Nanobody design against a STAS domain-containing protein from the Telluria group

This site asks a binder to cover a helical surface of alanines and leucines while accommodating the arginine, glutamate and polar loop beside them. The target is a STAS domain-containing protein from the Telluria group, and the binder is a 122-residue nanobody. All structures and binding outcomes here are computed predictions, not measurements.

Target sequence: MPDTTVSNQLSLKTLTVANATEALAQGLAALRAGQTVFDLGQVETVDSAAVSVMLAWQRAAVQHGIKLELRNLPGQLQSLTKLYGVCTLVSPADLHHH

Starting nanobody: QVQLQESGGGLVQPGGSLRLSCAASGFTLSSYVMSWVRQAPGEGREWVSDIFENSDPKYYADSVKGRFTIARDNVKNTLYLLMDSLKSDDTAVYYCARNDAYSLDIDDFEYWGQGTQVTVSS

Predicted starting complex, target first:
């Protein structure tokens, strides 16, 4: 059934220092709009700022009682979360590092 | 000096339409995320919509999805809220705000307009 809403779903191709503040704000707007699942499978370009953005999304969600799920992290992003030792903080169900 | 001034509110019948305007001065609208927020009598503030830099992403509260459209005119430095299919529940003071806080708490937004009253009488 078509939805009559005009809200954009969160859709990001990059998650880098160049767009970090906009990506943060888009995730917050998506959370305000009721989205609790962010699919990152379309993200093609990342740097270490991506970790900071995902942590900030998760902090905002927790502060407001929202369980935010980040799905389909591309391999580069998974590697960055392992490098910084934060994979359980950004994606507790999917991305554990040993 | 940052200023936001809303206009375009009024009395309208259910099913009617209104366009709200928010004239900005002291800054360039397209450089910021801008928000509409409303407050019904005796209620807390309710976020309505965001528009992002360069107008690409727009986000709406569930209560207004499909009925309201946020827009921006960069030449006039003016933010708009196009409201269709108005209901009595839409009766509120409508504010535009600059979304500087990077927070889910809309009370943290730093710059607000004075508000414009929308009354939907059944």
């Amino acid at each position: 059934m078509p939805d009559t809403t005009v809200s954009n779903q969160l859709s990001l191709k990059t998650l880098t220092v160049a767009n970090a503040t906009e990506a943060l704000a888009q995730g917050l707007a998506a959370l305000r709009a009721g989205q609790t699942v962010f699919d990152l499978g379309q993200v093609e370009t990342v740097d270490s700022a991506a970790v900071s953005v995902m942590l900030a999304w998760q902090r905002a969600a927790v502060q407001h009682g929202i369980k935010l799920e980040l799905r389909n992290l591309p391999g580069q992003l998974q590697s960055l979360t392992k490098l910084y030792g934060v994979c359980t903080l950004v994606s507790p169900a999917d991305l554990h590092h040993h | 000096q940052v200023q936001l001034q809303e206009s375009g509110g009024g009395l309208v019948q259910p099913g009617g339409s209104l366009r709200l305007s928010c004239a900005a001065s002291g800054f360039t609208l397209s450089s910021y995320v801008m928000s509409w927020v409303r407050q019904a009598p005796g209620e807390g503030r309710e976020w309505v919509s965001d528009i992002f830099e360069n107008s690409d992403p727009k986000y709406y509260a569930d209560s207004v999805k499909g009925r309201f459209t946020i827009a921006r005119d960069n030449v006039k430095n003016t933010l708009y809220l196009l409201m269709d299919s108005l209901k009595s529940d839409d009766t509120a003071v409508y504010y535009c705000a600059r979304n500087d806080a990077y927070s889910l708490d809309i009370d943290d937004f730093e710059y607000w307009g004075q508000g414009t009253q929308v009354t939907v009488s059944s």

Numbering is sequential along each chain and follows no antibody scheme. In the starting model, the binder's CDR2 lays F52 and Y59 against the helix around target A29, and its D50 forms a salt bridge with target R32. In CDR3, S103 makes a backbone hydrogen bond to the same arginine, while L104 sits among target L28, L31, R32, A60 and H64. Each mutant is built on and compared with the baseline, the best design so far.

According to the structural model, F52E+E53P+P57I greatly decreases binding. In the baseline, F52 covers target A25, Q26 and A29, P57 touches target Q26, and E53 lies near the like-charged target E22. The mutant has no reliable pose. Losing the aromatic ring may outweigh any relief of charge repulsion, but the three CDR2 swaps cannot be separated.

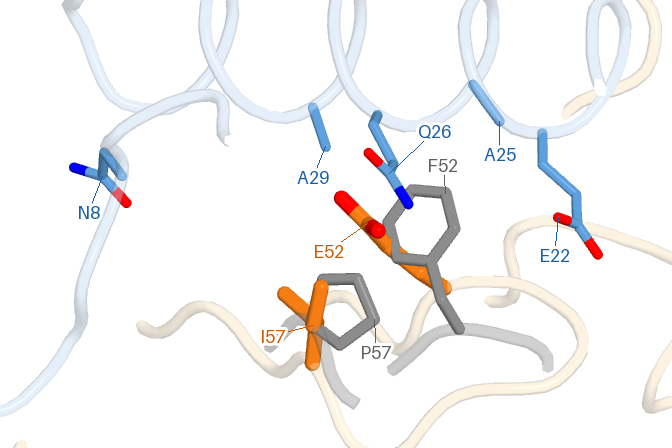
F52E and P57I with target N8, E22, A25, Q26 and A29; in close-ups, old side chains are gray, new ones orange and target residues blue. These views use one predicted model apiece and draw its polar contacts as dashes; the discussion ignores those that don't recur across predictions.

With D56E+Y59H+S103G, the binder's predicted hold loosens sharply. D56 has no steady contact to lose, whereas Y59 rests on target N8, A29 and A30, and S103 bonds to target R32. Histidine offers less surface than tyrosine and glycine makes a loop more flexible, so either could contribute, though the mutant's placement is too uncertain to tell.

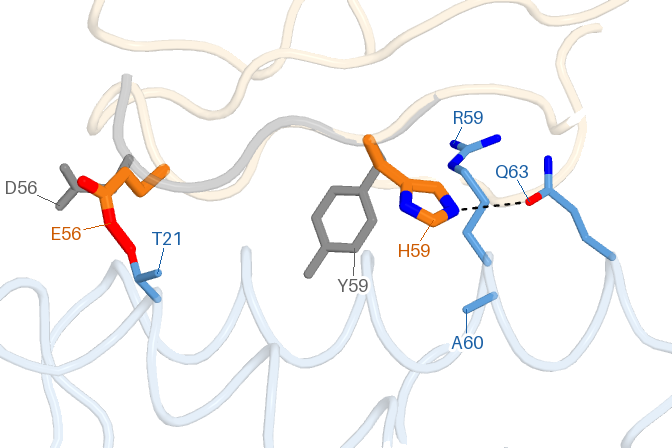
Y59H and D56E with target T21, R59, A60 and Q63, the old binder overlaid on the new pose.

The S103M swap seems to hurt badly, leaving no trustworthy binding pose. The original bond to target R32 uses the backbone, which methionine could in principle still supply. The likelier problem is that its longer side chain crowds the interface or reshapes CDR3.

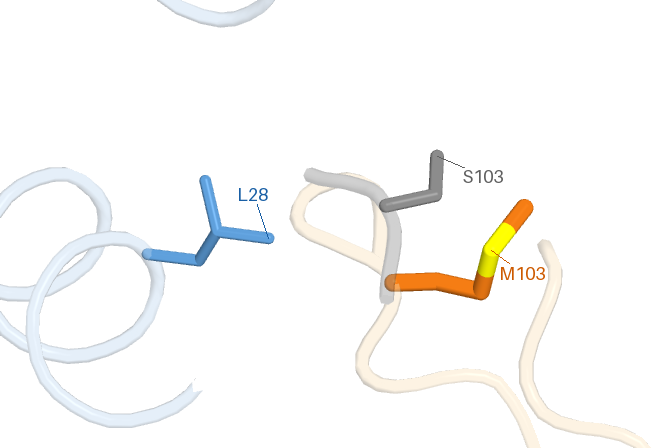
S103M with target L28.

Predicted affinity after F52N+P57E+L104I is much reduced. Two nonpolar CDR2 residues that touch target Q26 become polar or charged, and the leucine lodged against target L28 and L31 changes its branching. The model cannot settle on a pose, and no single swap can take the blame.

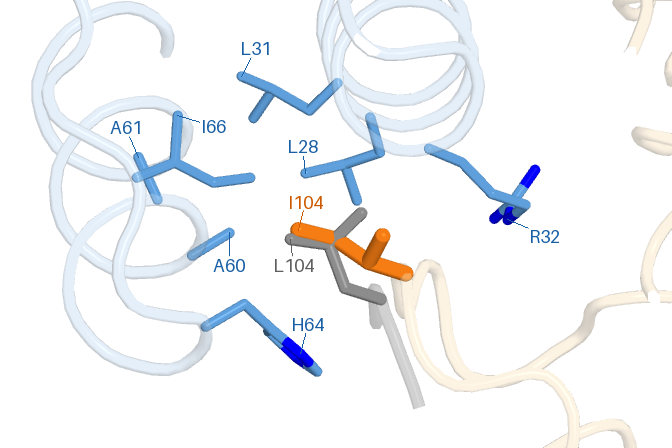
L104I with target L28, L31, R32, A60 and H64.

N99R yields a binder expected to grip far less firmly than the baseline. N99, in CDR3, only grazes target R32. An arginine here would bring bulk and positive charge close to that positive side chain, a plausible cause, although the mutant's own contacts are unresolved.

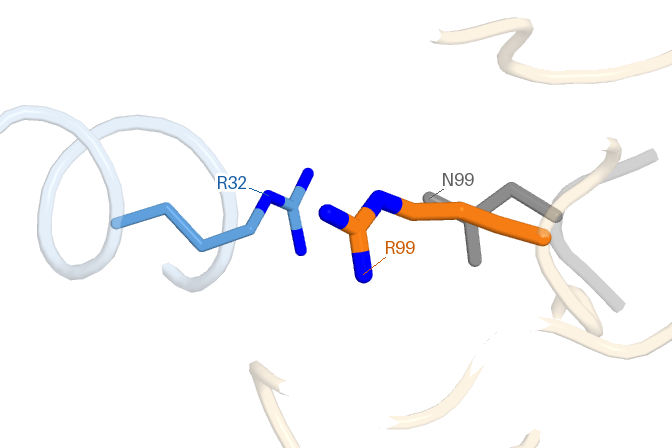
N99R with target R32.

In the model, K58H leaves binding essentially unaffected. K58 pairs with target N8 backbone to backbone, while histidine only brushes target S7 and N8, and binder L104 loses its contact with target R32. These losses carry no evident cost, and the starting design remains the baseline.

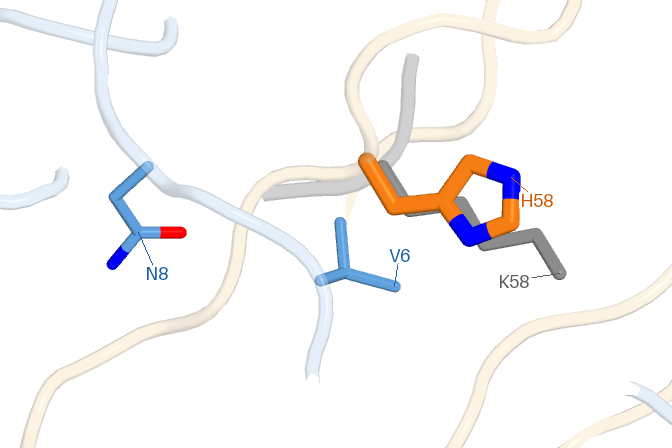
K58H with target V6 and N8.

With Y102M+D108E, the modeled hold tightens, and this mutant becomes the baseline. In CDR3, methionine keeps the tyrosine's contacts with target T21 and L24 but gives up A25, while position 108 has no steady contact before or after. The gains appear elsewhere: binder Y59 reaches target A33, and framework Y60 touches target T5 and hydrogen-bonds to the backbone of T4. The binder may be settling differently, but neither swap can be credited alone.

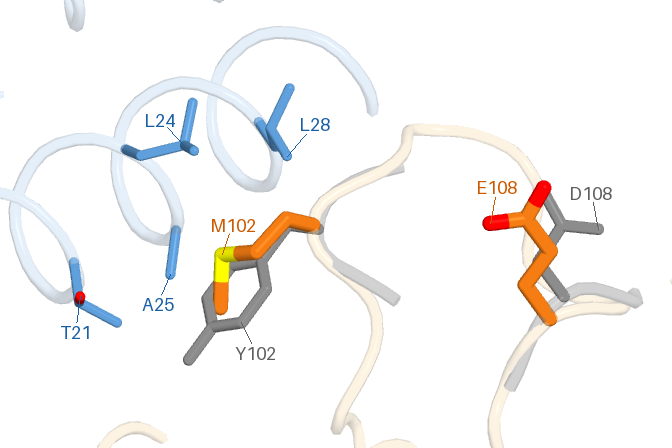
Y102M and D108E with target T21, L24, A25 and L28.

The F52M swap appears to hurt. Phenylalanine spans target E22, A25, Q26 and A29, whereas methionine reaches only A25 and Q26. Binder K58 and Y60 also lose their hydrogen bonds to target N8 and T4. New contacts, from binder D50 to target A29 and from Y59 to the backbone of target Q9, apparently do not compensate. A broad, flat ring probably seats CDR2 on this helix better than a flexible chain.

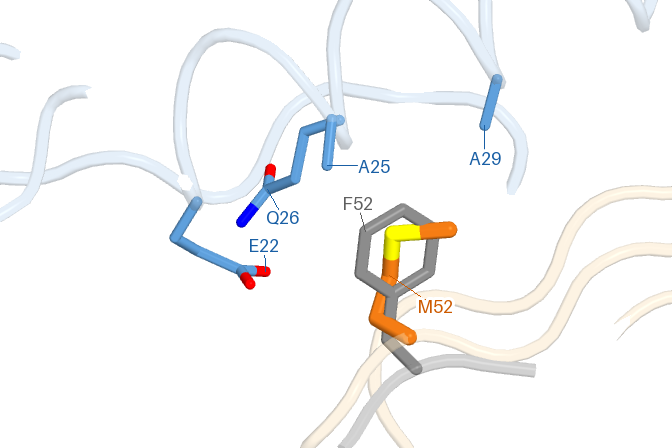
F52M with target E22, A25, Q26 and A29.

Computed affinity after K58T is about unchanged, and the swap is not kept. Threonine preserves the lysine's backbone hydrogen bonds to target N8. Together with the histidine result, this suggests that the side chain here matters little.

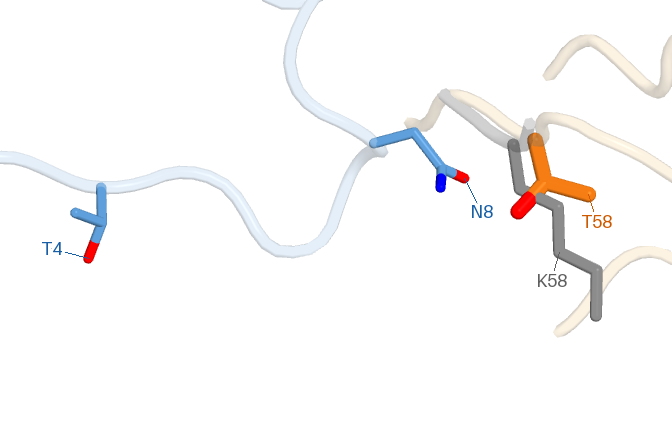
K58T with target T4 and N8.

A101G gives a binder predicted to grip about as firmly as the baseline, which stays in place. The CDR3 alanine makes no lasting contact, and glycine merely skims target L24, A25 and L28, probably too lightly to matter.

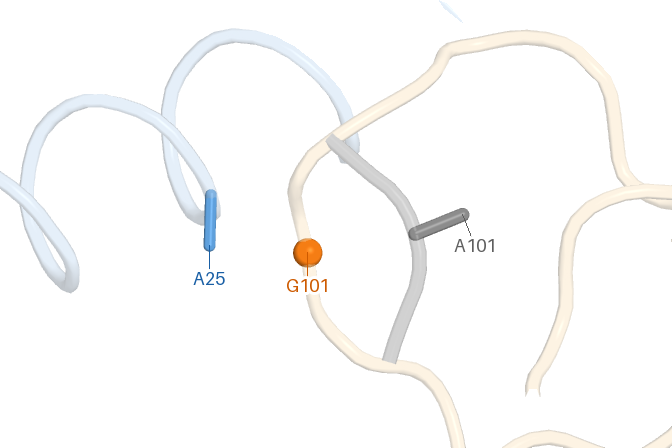
A101G with target A25, the old binder overlaid on the new pose.

According to the model, S31D+P57I+K58T increases binding, and all three swaps enter the baseline. At this stage P57 touches only target N8, while isoleucine reaches both N8 and Q26. T58 retains the backbone bonds, position 31 in CDR1 stays off the interface, and binder T69 picks up target T4. Since K58T alone is neutral, added packing by I57 is a reasonable explanation, though S31D may contribute.

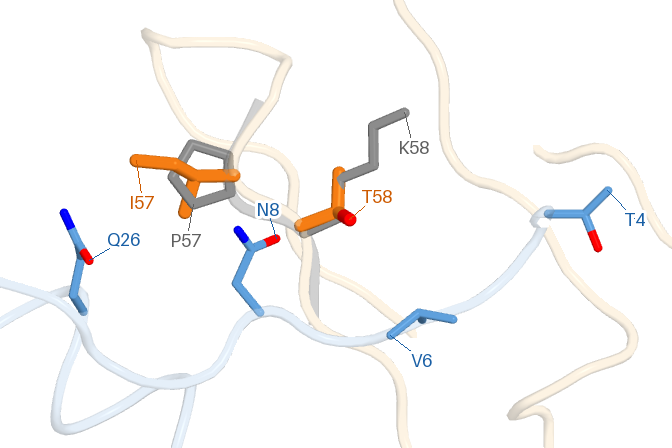
K58T and P57I with target T4, V6, N8 and Q26.

With Y59L+L104Y, the predicted hold loosens drastically, and no dependable pose emerges. In the baseline, Y59 stretches from target S7 and N8 in the loop to A29, A30 and A33 in the helix, and L104 nestles between target L28, L31, R32, A60 and H64. Leucine may be too small for the first job, tyrosine too large for the second, or both.

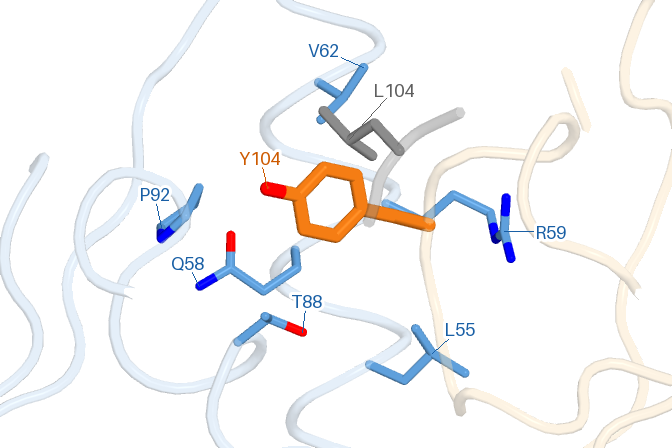
L104Y with target L55, Q58, R59 and V62, the old binder overlaid on the new pose.

The L104I+I106L+F109W combination seems to hurt. Isoleucine at 104 keeps target R32 and H64 but loses L28, L31 and A60. Tryptophan at 109 leans more fully on target R32, but position 106 loses its faint contact with that arginine and S103 its hydrogen bond. Isoleucine branches closer to the backbone than leucine and may reach less deeply, although the accompanying swaps cloud that reading.

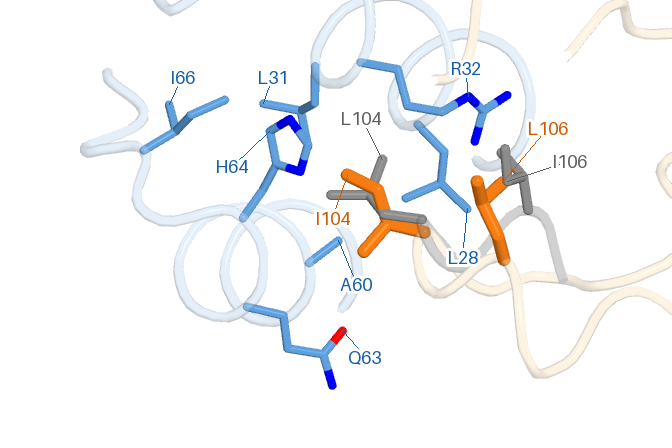
L104I and I106L with target L28, L31, R32, A60 and H64.

Predicted affinity after M102E is improved, making this the new baseline. Glutamate lies against target L24 as methionine does, while binder Y60 and T69 lose contact with target T5 and T4. The contacts do not explain the gain. A partly exposed position might let glutamate pack its carbon stem while keeping its charge in water.

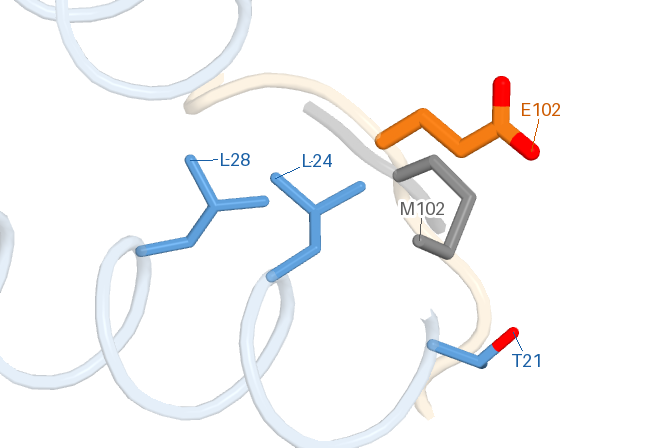
M102E with target T21, L24 and L28.

I57V+S103T yields a binder expected to grip about as firmly, and neither swap is kept. Valine retains the isoleucine's contact with target Q26 and also touches N8, while threonine preserves the backbone bond to target R32. Both are conservative replacements that appear to do the same work as before.

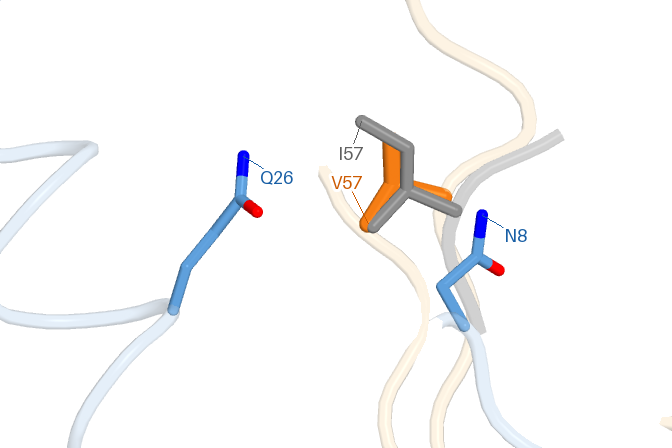
I57V with target N8 and Q26.

In the structural model, D50I+I57H+T58S decreases binding severely. The swaps remove the charge that pairs with target R32, put a polar ring in place of the isoleucine on target Q26, and trim the residue bonded to target N8. Losing the salt bridge is a natural suspect, but it is not tested alone and the mutant cannot be placed reliably.

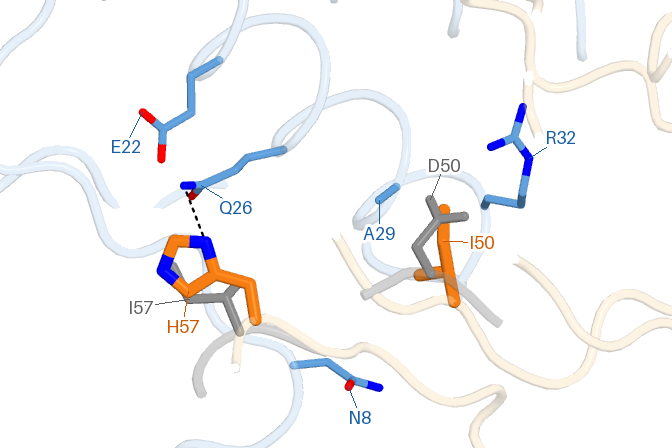
I57H and D50I with target N8, E22, Q26, A29 and R32.

With Y59L+S103D+I106E, the computed hold becomes far looser and the pose uncertain. The tyrosine bridging the target's loop and helix is gone, and acids replace S103 and I106, which respectively bond to and rest against target R32. Extra negative charge near that arginine is evidently not enough to rescue this combination.

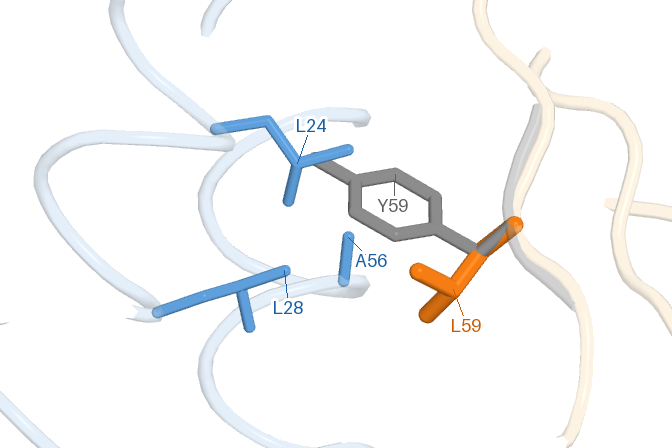
Y59L with target L24, L28 and A56, the old binder overlaid on the new pose.

The L104V+I106R pair seems to hurt greatly. Valine is probably too short to match the leucine's reach to target L28, L31, A60 and H64, and arginine puts a like charge where I106 lies against target R32. Without a credible pose, both explanations remain inferences.

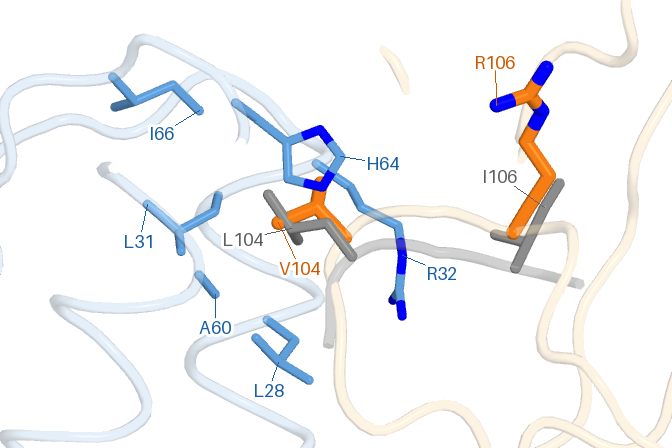
L104V and I106R with target L28, L31, R32, A60 and H64.

The best design overall is the baseline established by M102E, which differs from the start by S31D+P57I+K58T+Y102E+D108E. It is predicted to bind far better than the starting nanobody, with moderate confidence in the modeled interface.

Final nanobody: QVQLQESGGGLVQPGGSLRLSCAASGFTLSDYVMSWVRQAPGEGREWVSDIFENSDITYYADSVKGRFTIARDNVKNTLYLLMDSLKSDDTAVYYCARNDAESLDIDEFEYWGQGTQVTVSS

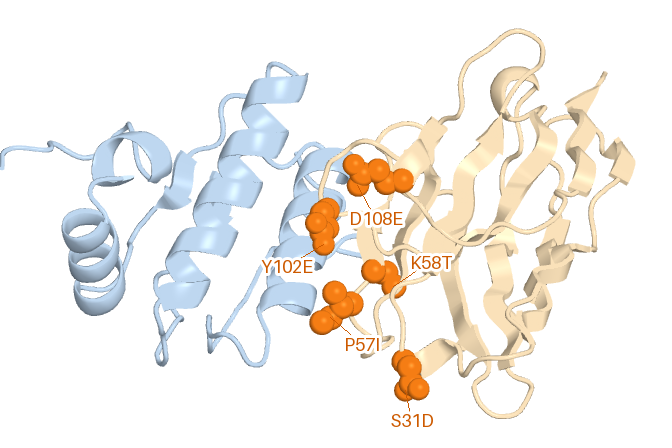
The final complex, with the target pale blue, the binder pale orange and side chains that differ from the start as orange spheres.

The predictions favor a binder with aromatic rings at 52 and 59 over the target's alanine-rich helix, and leucine at 104 against target L28, L31, A60 and H64. Around target R32, they favor keeping the binder's acidic D50, a small serine or threonine at 103, and nonpolar support from W47, I106 and F109. Isoleucine or valine suits binder position 57, position 58 meets target N8 mainly through its backbone, and glutamate is preferred to methionine at 102.

In the binder, the predictions argue most directly against methionine at 52 or 103 and arginine at 99. On the weaker evidence of combined swaps, they also discourage replacing Y59, reshaping L104, removing the acid at 50 or adding positive charge at 106.